Heavy and light chain substitutions in an antibody Fv against an I78 family peptidase inhibitor

The target is a peptidase inhibitor I78 family protein from Halomonadaceae.

Target sequence: MPDSNPPHEPAPKPPQVDESEDACGARHVQDRIGRDYDEALGESIQRESGAATLRVIRPGHAYTMEYRGDRINVHIDEGDTITDIGCG
Starting antibody, heavy then light chain, each numbered sequentially: VH: DVQLQQSGAELVRPGASVKLSCKASGYFVTGRYMHWVKQTPVHGLEWIGAILIVKGRTAYSQKFKGKATKTADKSSSTAYMELRSLTSEDSAVYYCTIINYYLGMRVYWGQGTLVTVSS VL: DIVMTQSPKSMSMSVGERVTLSCKASENIGENLSWYQQKPEQSPKLLIYGASNRATGVPDRFTGSGSATDFTLTLSSVQAEDLADYYCGQIIGWPYTFGAGTKLELK

Every structure and every outcome below is computed, judged from a model's confidence in the interface it predicts; nothing here has been measured.

1. The first variant carries heavy Y101I + heavy L103Y, both in CDR-H3. In the starting antibody, which is the first working design, heavy Tyr101 packs against the target's His75 and Asp84 and makes a backbone hydrogen bond to Asp84. Heavy Leu103 rests on the target's Val17 and Asp22. The variant is predicted to bind worse, so the working design stays as it was. Ile101 keeps all the contacts of Tyr101, and Tyr103 adds packing on the target's Glu21 and a hydrogen bond to Asp22. Meanwhile, the neighboring heavy Tyr102 loses its own hydrogen bond to Asp22. These contacts do not clearly explain the result.

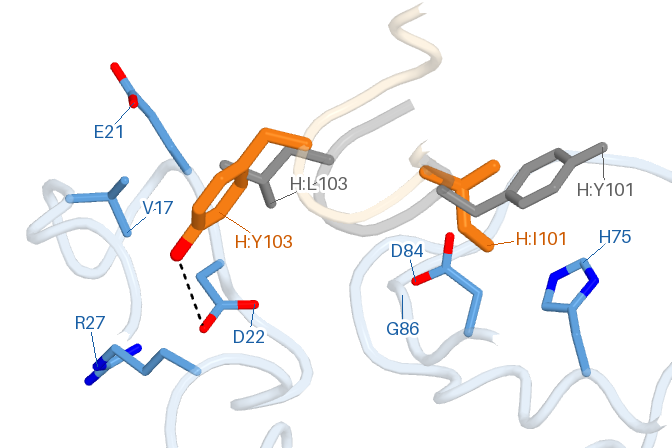
Heavy Y101I and L103Y, with the old side chains in gray, the new ones in orange and target residues, including Val17, Asp22, His75 and Asp84, in blue. Throughout, dashed lines are the polar contacts of just the one model drawn; a bond that most other predictions lack is treated as absent in the text.

2. Next comes heavy Y101G + heavy Y102N, again in CDR-H3. Tyr101 has the contacts just described. Tyr102 packs against the target's Asp22, Ala26, Arg27 and Gln30, and hydrogen-bonds to Asp22. This pair is predicted to impair binding, and neither substitution is kept. Gly101 retains the backbone hydrogen bond to Asp84 but has no side chain to pack. Asn102 turns to other partners, hydrogen-bonding to the target's Asn73 and His75 and to the backbone of Cys87. The likely cost is the loss of two aromatic side chains, though the pair cannot say which matters more.

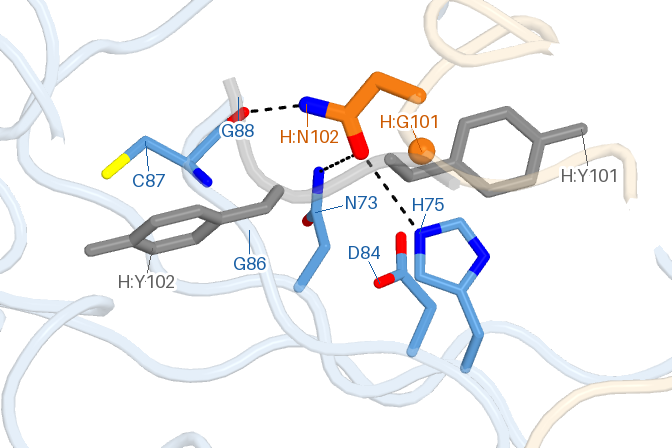
Heavy Y101G and Y102N, with the old binder laid onto the new pose, near the target's Asn73, His75, Asp84 and Cys87.

3. Heavy Y102N is now tried alone on the working design, where Tyr102 lies over the target's Ala26, Arg27 and Gln30 and hydrogen-bonds to Asp22. The variant is predicted to bind much worse and is dropped. The model gives no pose that can be trusted, so no new contacts can be read. Asparagine is polar but small and has no ring, which probably leaves the surface once covered by Tyr102 poorly filled. Why the single substitution fares worse than the pair in trial 2 is not clear from the contacts.

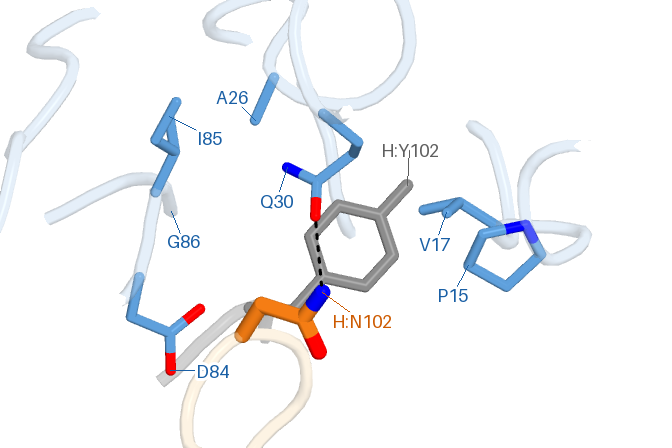
Heavy Y102N beside the target's Pro15, Val17, Ala26 and Gln30.

4. Heavy Y102A takes the same side chain down to a methyl group, removing both the ring and the hydroxyl that tyrosine offers to the target's helix residues and Asp22. Binding is predicted to be much worse, and the working design is unchanged. Again the modelled pose is too uncertain to yield contacts. The simplest inference is that alanine is too small to replace what the tyrosine covers.

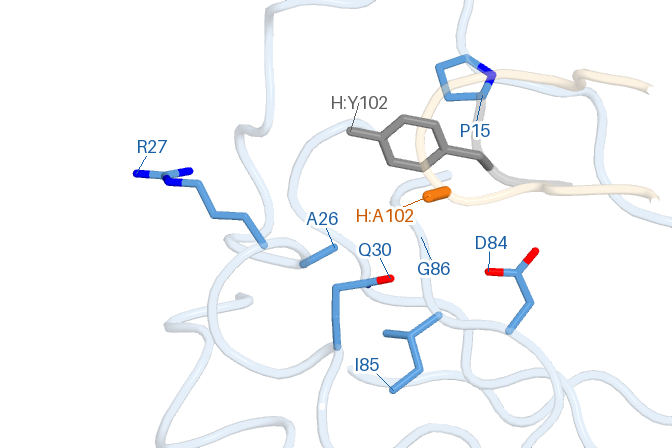
Heavy Y102A beside the target's Pro15, Ala26, Arg27 and Gln30.

5. Heavy Y102R puts a long, positively charged side chain at this position in place of the tyrosine and its contacts with the target's Asp22, Ala26, Arg27 and Gln30. The model predicts worse binding, and Tyr102 stays. Arg102 packs only against the target's Gln30, while its backbone pairs with that of Cys87. Length and charge do not appear to make up for the lost aromatic packing and the hydrogen bond to Asp22.

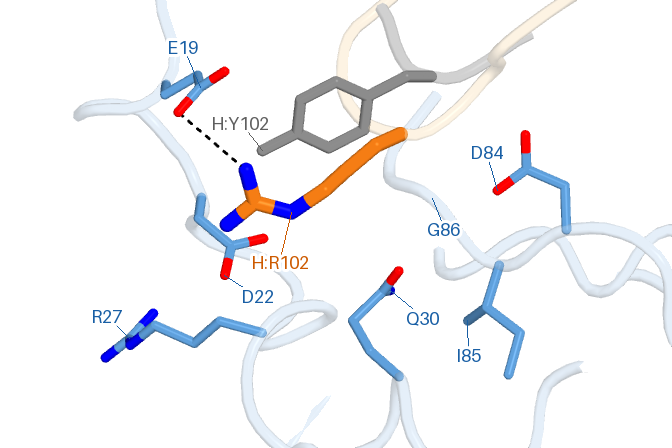
Heavy Y102R beside the target's Asp22, Arg27 and Gln30.

6. Heavy R32D reverses a charge in CDR-H1. In the working design, Arg32 forms a salt bridge with the target's Asp84. The variant is predicted to impair binding severely, and Arg32 is retained. No reliable pose emerges, so the new contacts are unknown. The likely reason is electrostatic: an aspartate here would replace an attraction to Asp84 with a repulsion.

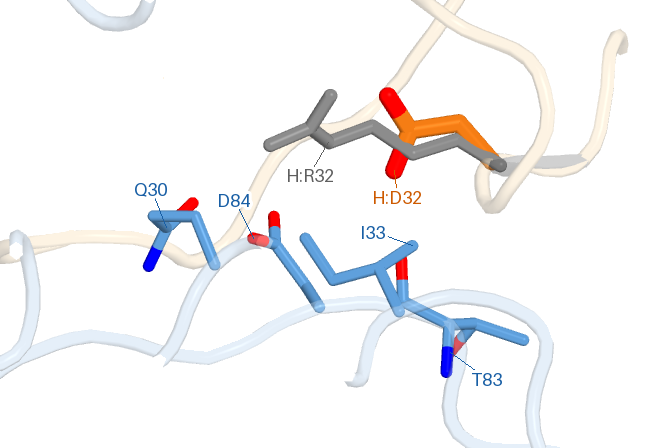
Heavy R32D, laid onto the earlier design's pose, near the target's Asp84, Thr83 and Gln30.

7. Heavy Y33H + heavy N100D changes CDR-H1 and CDR-H3 together. Heavy Tyr33 hydrogen-bonds to the target's Asp77 and packs on Asp77 and Thr83, while heavy Asn100 only grazes Asp84. This variant is predicted to bind about as well as the working design, which is therefore left alone. His33 still packs on Asp77 but loses the hydrogen bond and Thr83, a contact that heavy Leu52 picks up. Asp100 brings a second negative charge near the target's Asp84. Gains and losses may offset one another, but the pair does not show how.

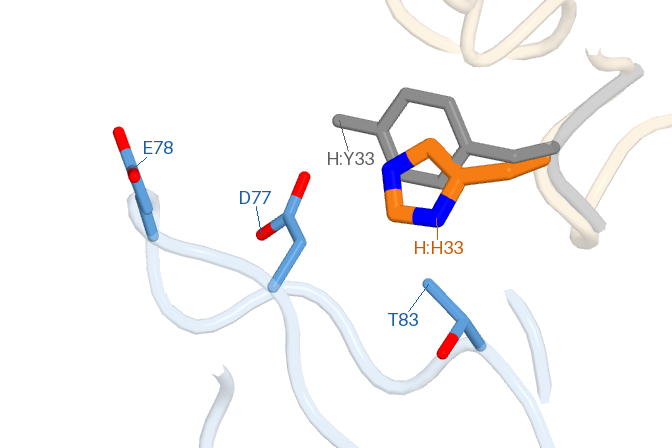
Heavy Y33H beside the target's Asp77, Glu78 and Thr83.

8. Heavy K55Y + heavy G104L alters CDR-H2 and CDR-H3. Lys55 forms a salt bridge with the target's Asp36, whereas Gly104 has no lasting contact with the target. The variant is predicted to bind worse and is not adopted. Its whole pose shifts. Tyr55 now packs against the target's Pro6, and Leu104 still finds no stable partner. Heavy Tyr33 comes away from Asp77 and heavy Leu52 from Thr81, although heavy Arg57 gains contacts with Gly34 and Thr81. The shift may matter more than either local change, and the two substitutions cannot be separated.

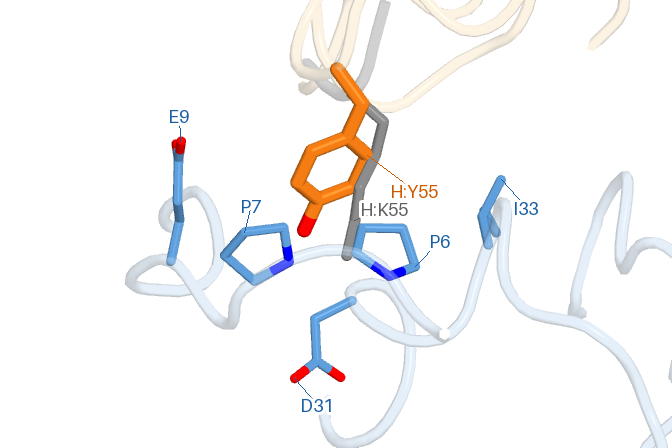
Heavy K55Y, with the old binder laid onto the new pose, near the target's Pro6, Pro7, Glu9 and Asp31.

9. Heavy L52N replaces a greasy CDR-H2 side chain with a polar one. Leu52 packs against the target's Thr81. The single substitution is predicted to improve binding, so Asn52 enters the working design. Asn52 itself makes only light contact with the target's Asp77 and Thr83. Elsewhere, heavy Leu103 reaches Cys87 and light Asn53 hydrogen-bonds to the backbone of Met65, while heavy Tyr27 leaves Gln30. A polar side chain probably suits this patch of threonines and aspartate better than leucine does.

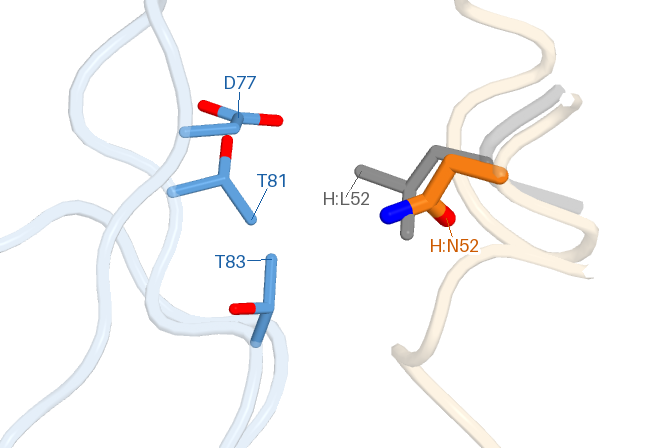
Heavy L52N beside the target's Asp77, Thr81 and Thr83.

10. Heavy G104P is made on the working design that now carries Asn52. Gly104, in CDR-H3, just brushes the target's Tyr67 and Cys87. The variant is predicted to bind much worse, and the glycine remains. The modelled pose is not dependable enough to describe contacts. Glycine is the most flexible residue and proline the most rigid, so the loop probably cannot keep the shape it needs.

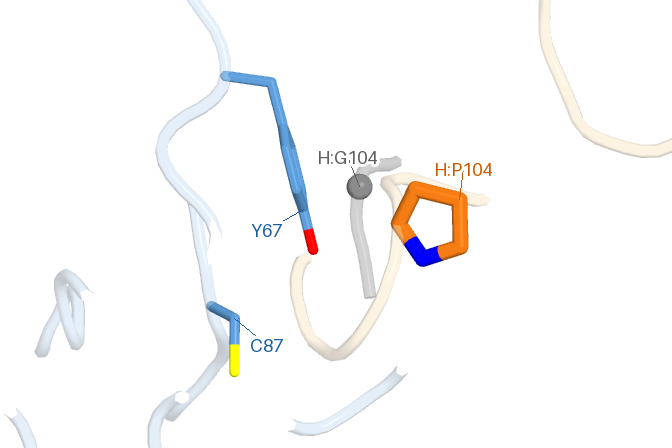
Heavy G104P, laid onto the earlier design's pose, near the target's Tyr67 and Cys87.

11. Heavy Y102I returns to the center of CDR-H3. In the current working design, Tyr102 packs on the target's Val17, Asp22, Ala26, Arg27 and Gln30, hydrogen-bonds to Asp22, and pairs backbone to backbone with Cys87. Binding is predicted to be much worse, so Tyr102 is kept. Ile102 touches only the target's Pro15 and Gln30, and heavy Leu103 loses Cys87. Isoleucine is hydrophobic but has neither ring nor hydroxyl, which suggests that greasiness alone is not enough here.

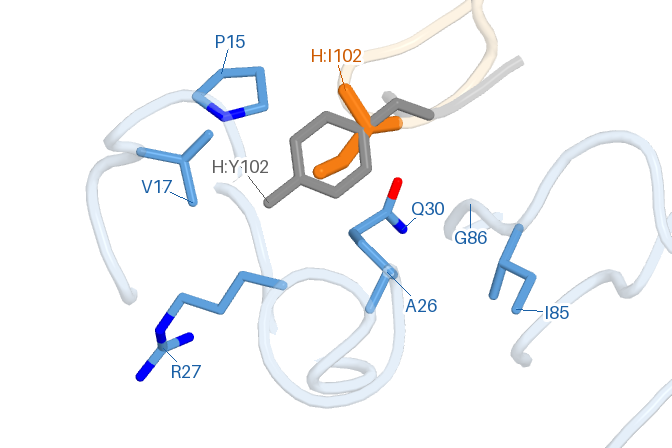
Heavy Y102I beside the target's Pro15, Val17, Ala26, Arg27 and Gln30.

12. Heavy F28Y + light N32Q joins a CDR-H1 change to one in CDR-L1. Heavy Phe28 packs against the target's Gln30, and light Asn32 lightly touches Tyr63 and Met65. The pair is predicted to bind better, and both substitutions are carried forward. Heavy Tyr28 now lies against the target's Glu9. Light Gln32 packs on Tyr63 and Met65 and hydrogen-bonds to the backbone of Tyr63. Light Glu31 also meets Thr64, though it sits near the like-charged Glu66. Glutamine's extra length may help it reach the target, but the pair leaves the credit undivided.

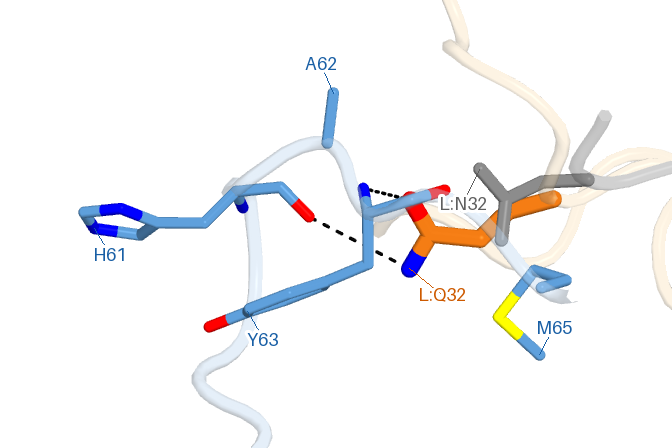
Light N32Q beside the target's His61, Ala62, Tyr63 and Met65.

13. Heavy Y101S + light I92S shortens one side chain in CDR-H3 and one in CDR-L3. Heavy Tyr101 packs on the target's His75 and Asp84; light Ile92 packs on Gly60, His61 and Ala62 and pairs its backbone with that of Gly60. The variant is predicted to bind much worse, and neither serine is kept. Ser101 keeps the backbone hydrogen bond to Asp84 and adds one from its side chain, but loses the packing. Ser92 makes only slight contact with Gly60 and His61. Heavy Tyr102 also loses its hydrogen bonds to Asp22 and Cys87. Two small polar side chains probably cover too little, with the shares unknown.

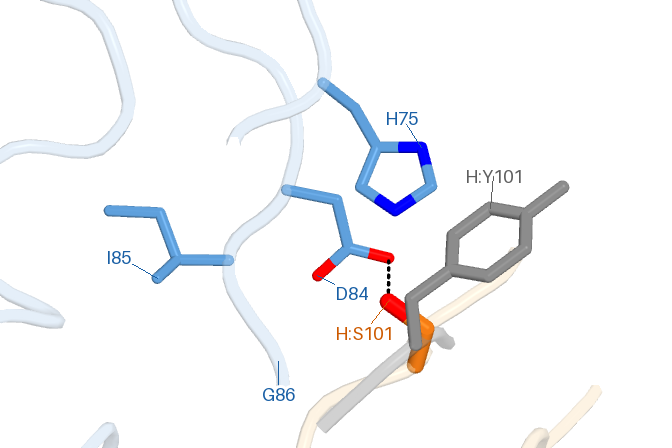
Heavy Y101S beside the target's His75, Asp84, Ile85 and Gly86.

14. Heavy N52I + light I92V puts a hydrophobic side chain back into CDR-H2 and trims another in CDR-L3. Asn52 has no lasting target contact at this stage, while light Ile92 holds the target's Gly60, His61 and Ala62. This pair is predicted to impair binding badly, and the working design stands. Ile52 skims the target's Asp77 and Thr83. Val92 keeps its pairing and packing with Gly60 but loses His61 and Ala62. A greasy residue in a polar patch and a shortened one in the light chain could each contribute; the result does not separate them.

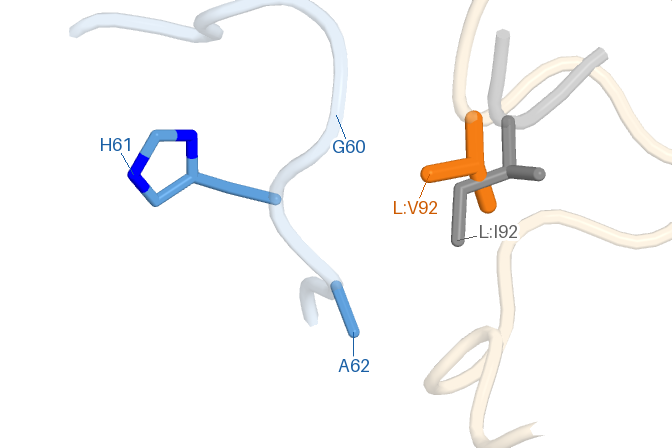
Light I92V beside the target's Gly60, His61 and Ala62.

15. Heavy N52Q lengthens the CDR-H2 side chain by one carbon while keeping its amide. Asn52 still makes no lasting contact of its own. The variant is predicted to bind about equally well, so Asn52 remains. Gln52 lightly meets the target's Asp77, Thr81 and Thr83, and heavy Arg32 gains packing on Asp84. The two side chains share the same polar character, which may be why the model hardly distinguishes them.

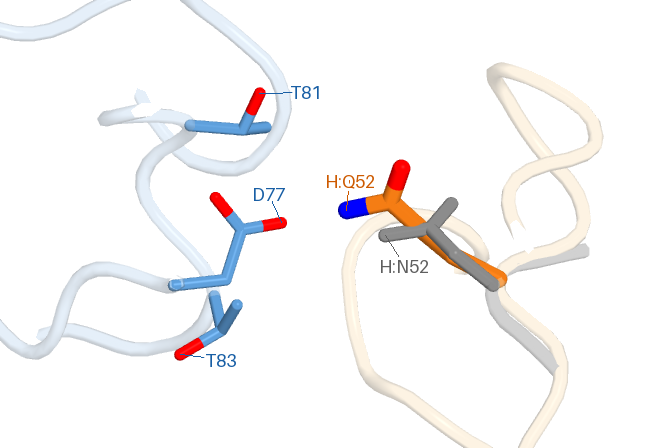
Heavy N52Q beside the target's Asp77, Thr81 and Thr83.

16. Heavy K55H + heavy Y101W changes CDR-H2 and CDR-H3. Lys55 forms a salt bridge with the target's Asp36 and packs on Thr81. Tyr101 packs on His75 and Asp84, with its backbone hydrogen-bonded to Asp84. The variant is predicted to improve binding, and both substitutions join the working design. His55 gives up the salt bridge and touches Thr81 only lightly. Trp101 keeps every contact of Tyr101 and adds the target's Met65. The larger aromatic surface is a plausible source of the gain, though the pair does not prove it.

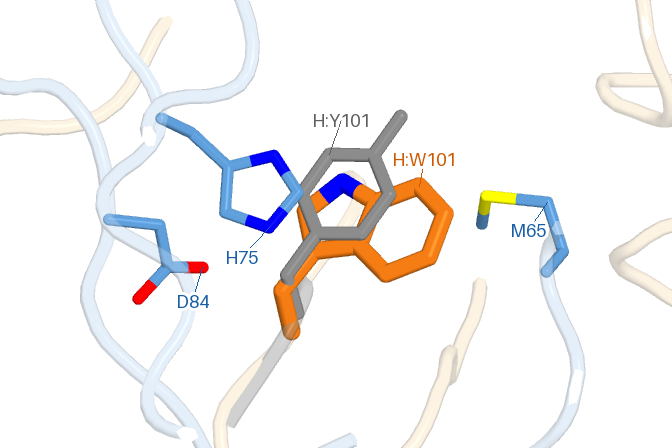
Heavy Y101W beside the target's Met65, His75 and Asp84.

17. Heavy W101Y + light Q32L restores the earlier tyrosine in CDR-H3 and removes the amide in CDR-L1. Trp101 packs on the target's Met65, His75 and Asp84. Light Gln32 packs on Tyr63 and Met65 and hydrogen-bonds to the backbones of His61 and Tyr63. The variant is predicted to bind worse, and neither substitution is adopted. Tyr101 loses Met65 but keeps its other contacts. Leu32 adds packing on Ala62 but cannot make the side-chain hydrogen bonds. Both losses fit the outcome, and their shares remain unknown.

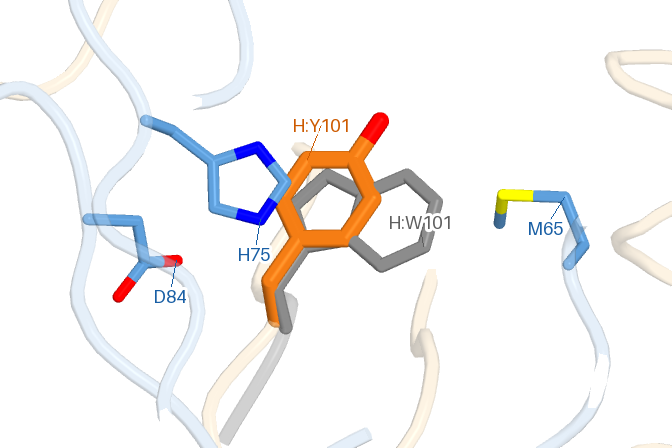
Heavy W101Y beside the target's Met65, His75 and Asp84.

The best design overall is the variant from trial 16, which carries heavy F28Y, L52N, K55H and Y101W with light N32Q, and is predicted to bind far better than the starting antibody.

Final antibody, heavy then light chain: VH: DVQLQQSGAELVRPGASVKLSCKASGYYVTGRYMHWVKQTPVHGLEWIGAINIVHGRTAYSQKFKGKATKTADKSSSTAYMELRSLTSEDSAVYYCTIINWYLGMRVYWGQGTLVTVSS VL: DIVMTQSPKSMSMSVGERVTLSCKASENIGEQLSWYQQKPEQSPKLLIYGASNRATGVPDRFTGSGSATDFTLTLSSVQAEDLADYYCGQIIGWPYTFGAGTKLELK

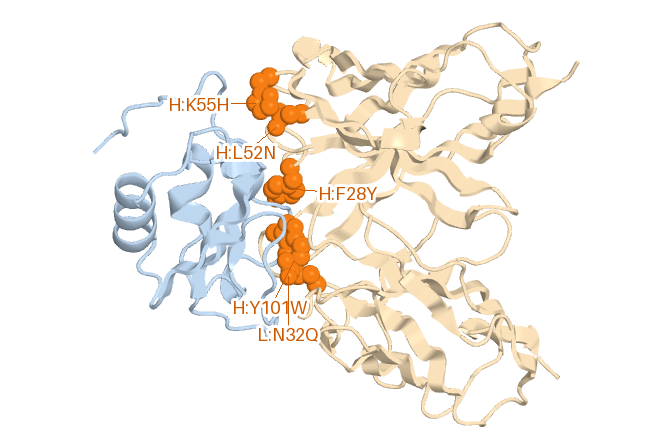
The whole final complex, with the target in pale blue, the binder in pale orange and the side chains that differ from the start as orange spheres.

What the predictions favor for this target begins with heavy Tyr102. It spans the target's Pro15, Val17, Asp22, Ala26, Arg27 and Gln30, and asparagine, alanine, arginine and isoleucine all fare worse there. The position seems to want an aromatic ring that can also hydrogen-bond. Heavy position 32 favors a positive charge facing the target's Asp84, and a negative one should be avoided. Heavy position 52 favors a small polar amide beside Asp77, Thr81 and Thr83; leucine is worse, and isoleucine did badly in a pair. Heavy Gly104 is best left alone, above all not changed to proline.

Other lessons are less certain because the substitutions came in pairs. A broad aromatic residue at heavy 101, tryptophan in particular, appears to suit Met65, His75 and Asp84. Light position 32 appears to favor glutamine, which can both pack and hydrogen-bond to the target's backbone. Light position 92 probably needs the full bulk of isoleucine against Gly60, His61 and Ala62. The salt bridge from heavy Lys55 to Asp36 looks dispensable, since the best design lacks it. Heavy Arg57, never varied, pairs with Asp77 in the final model and is a sensible residue to keep.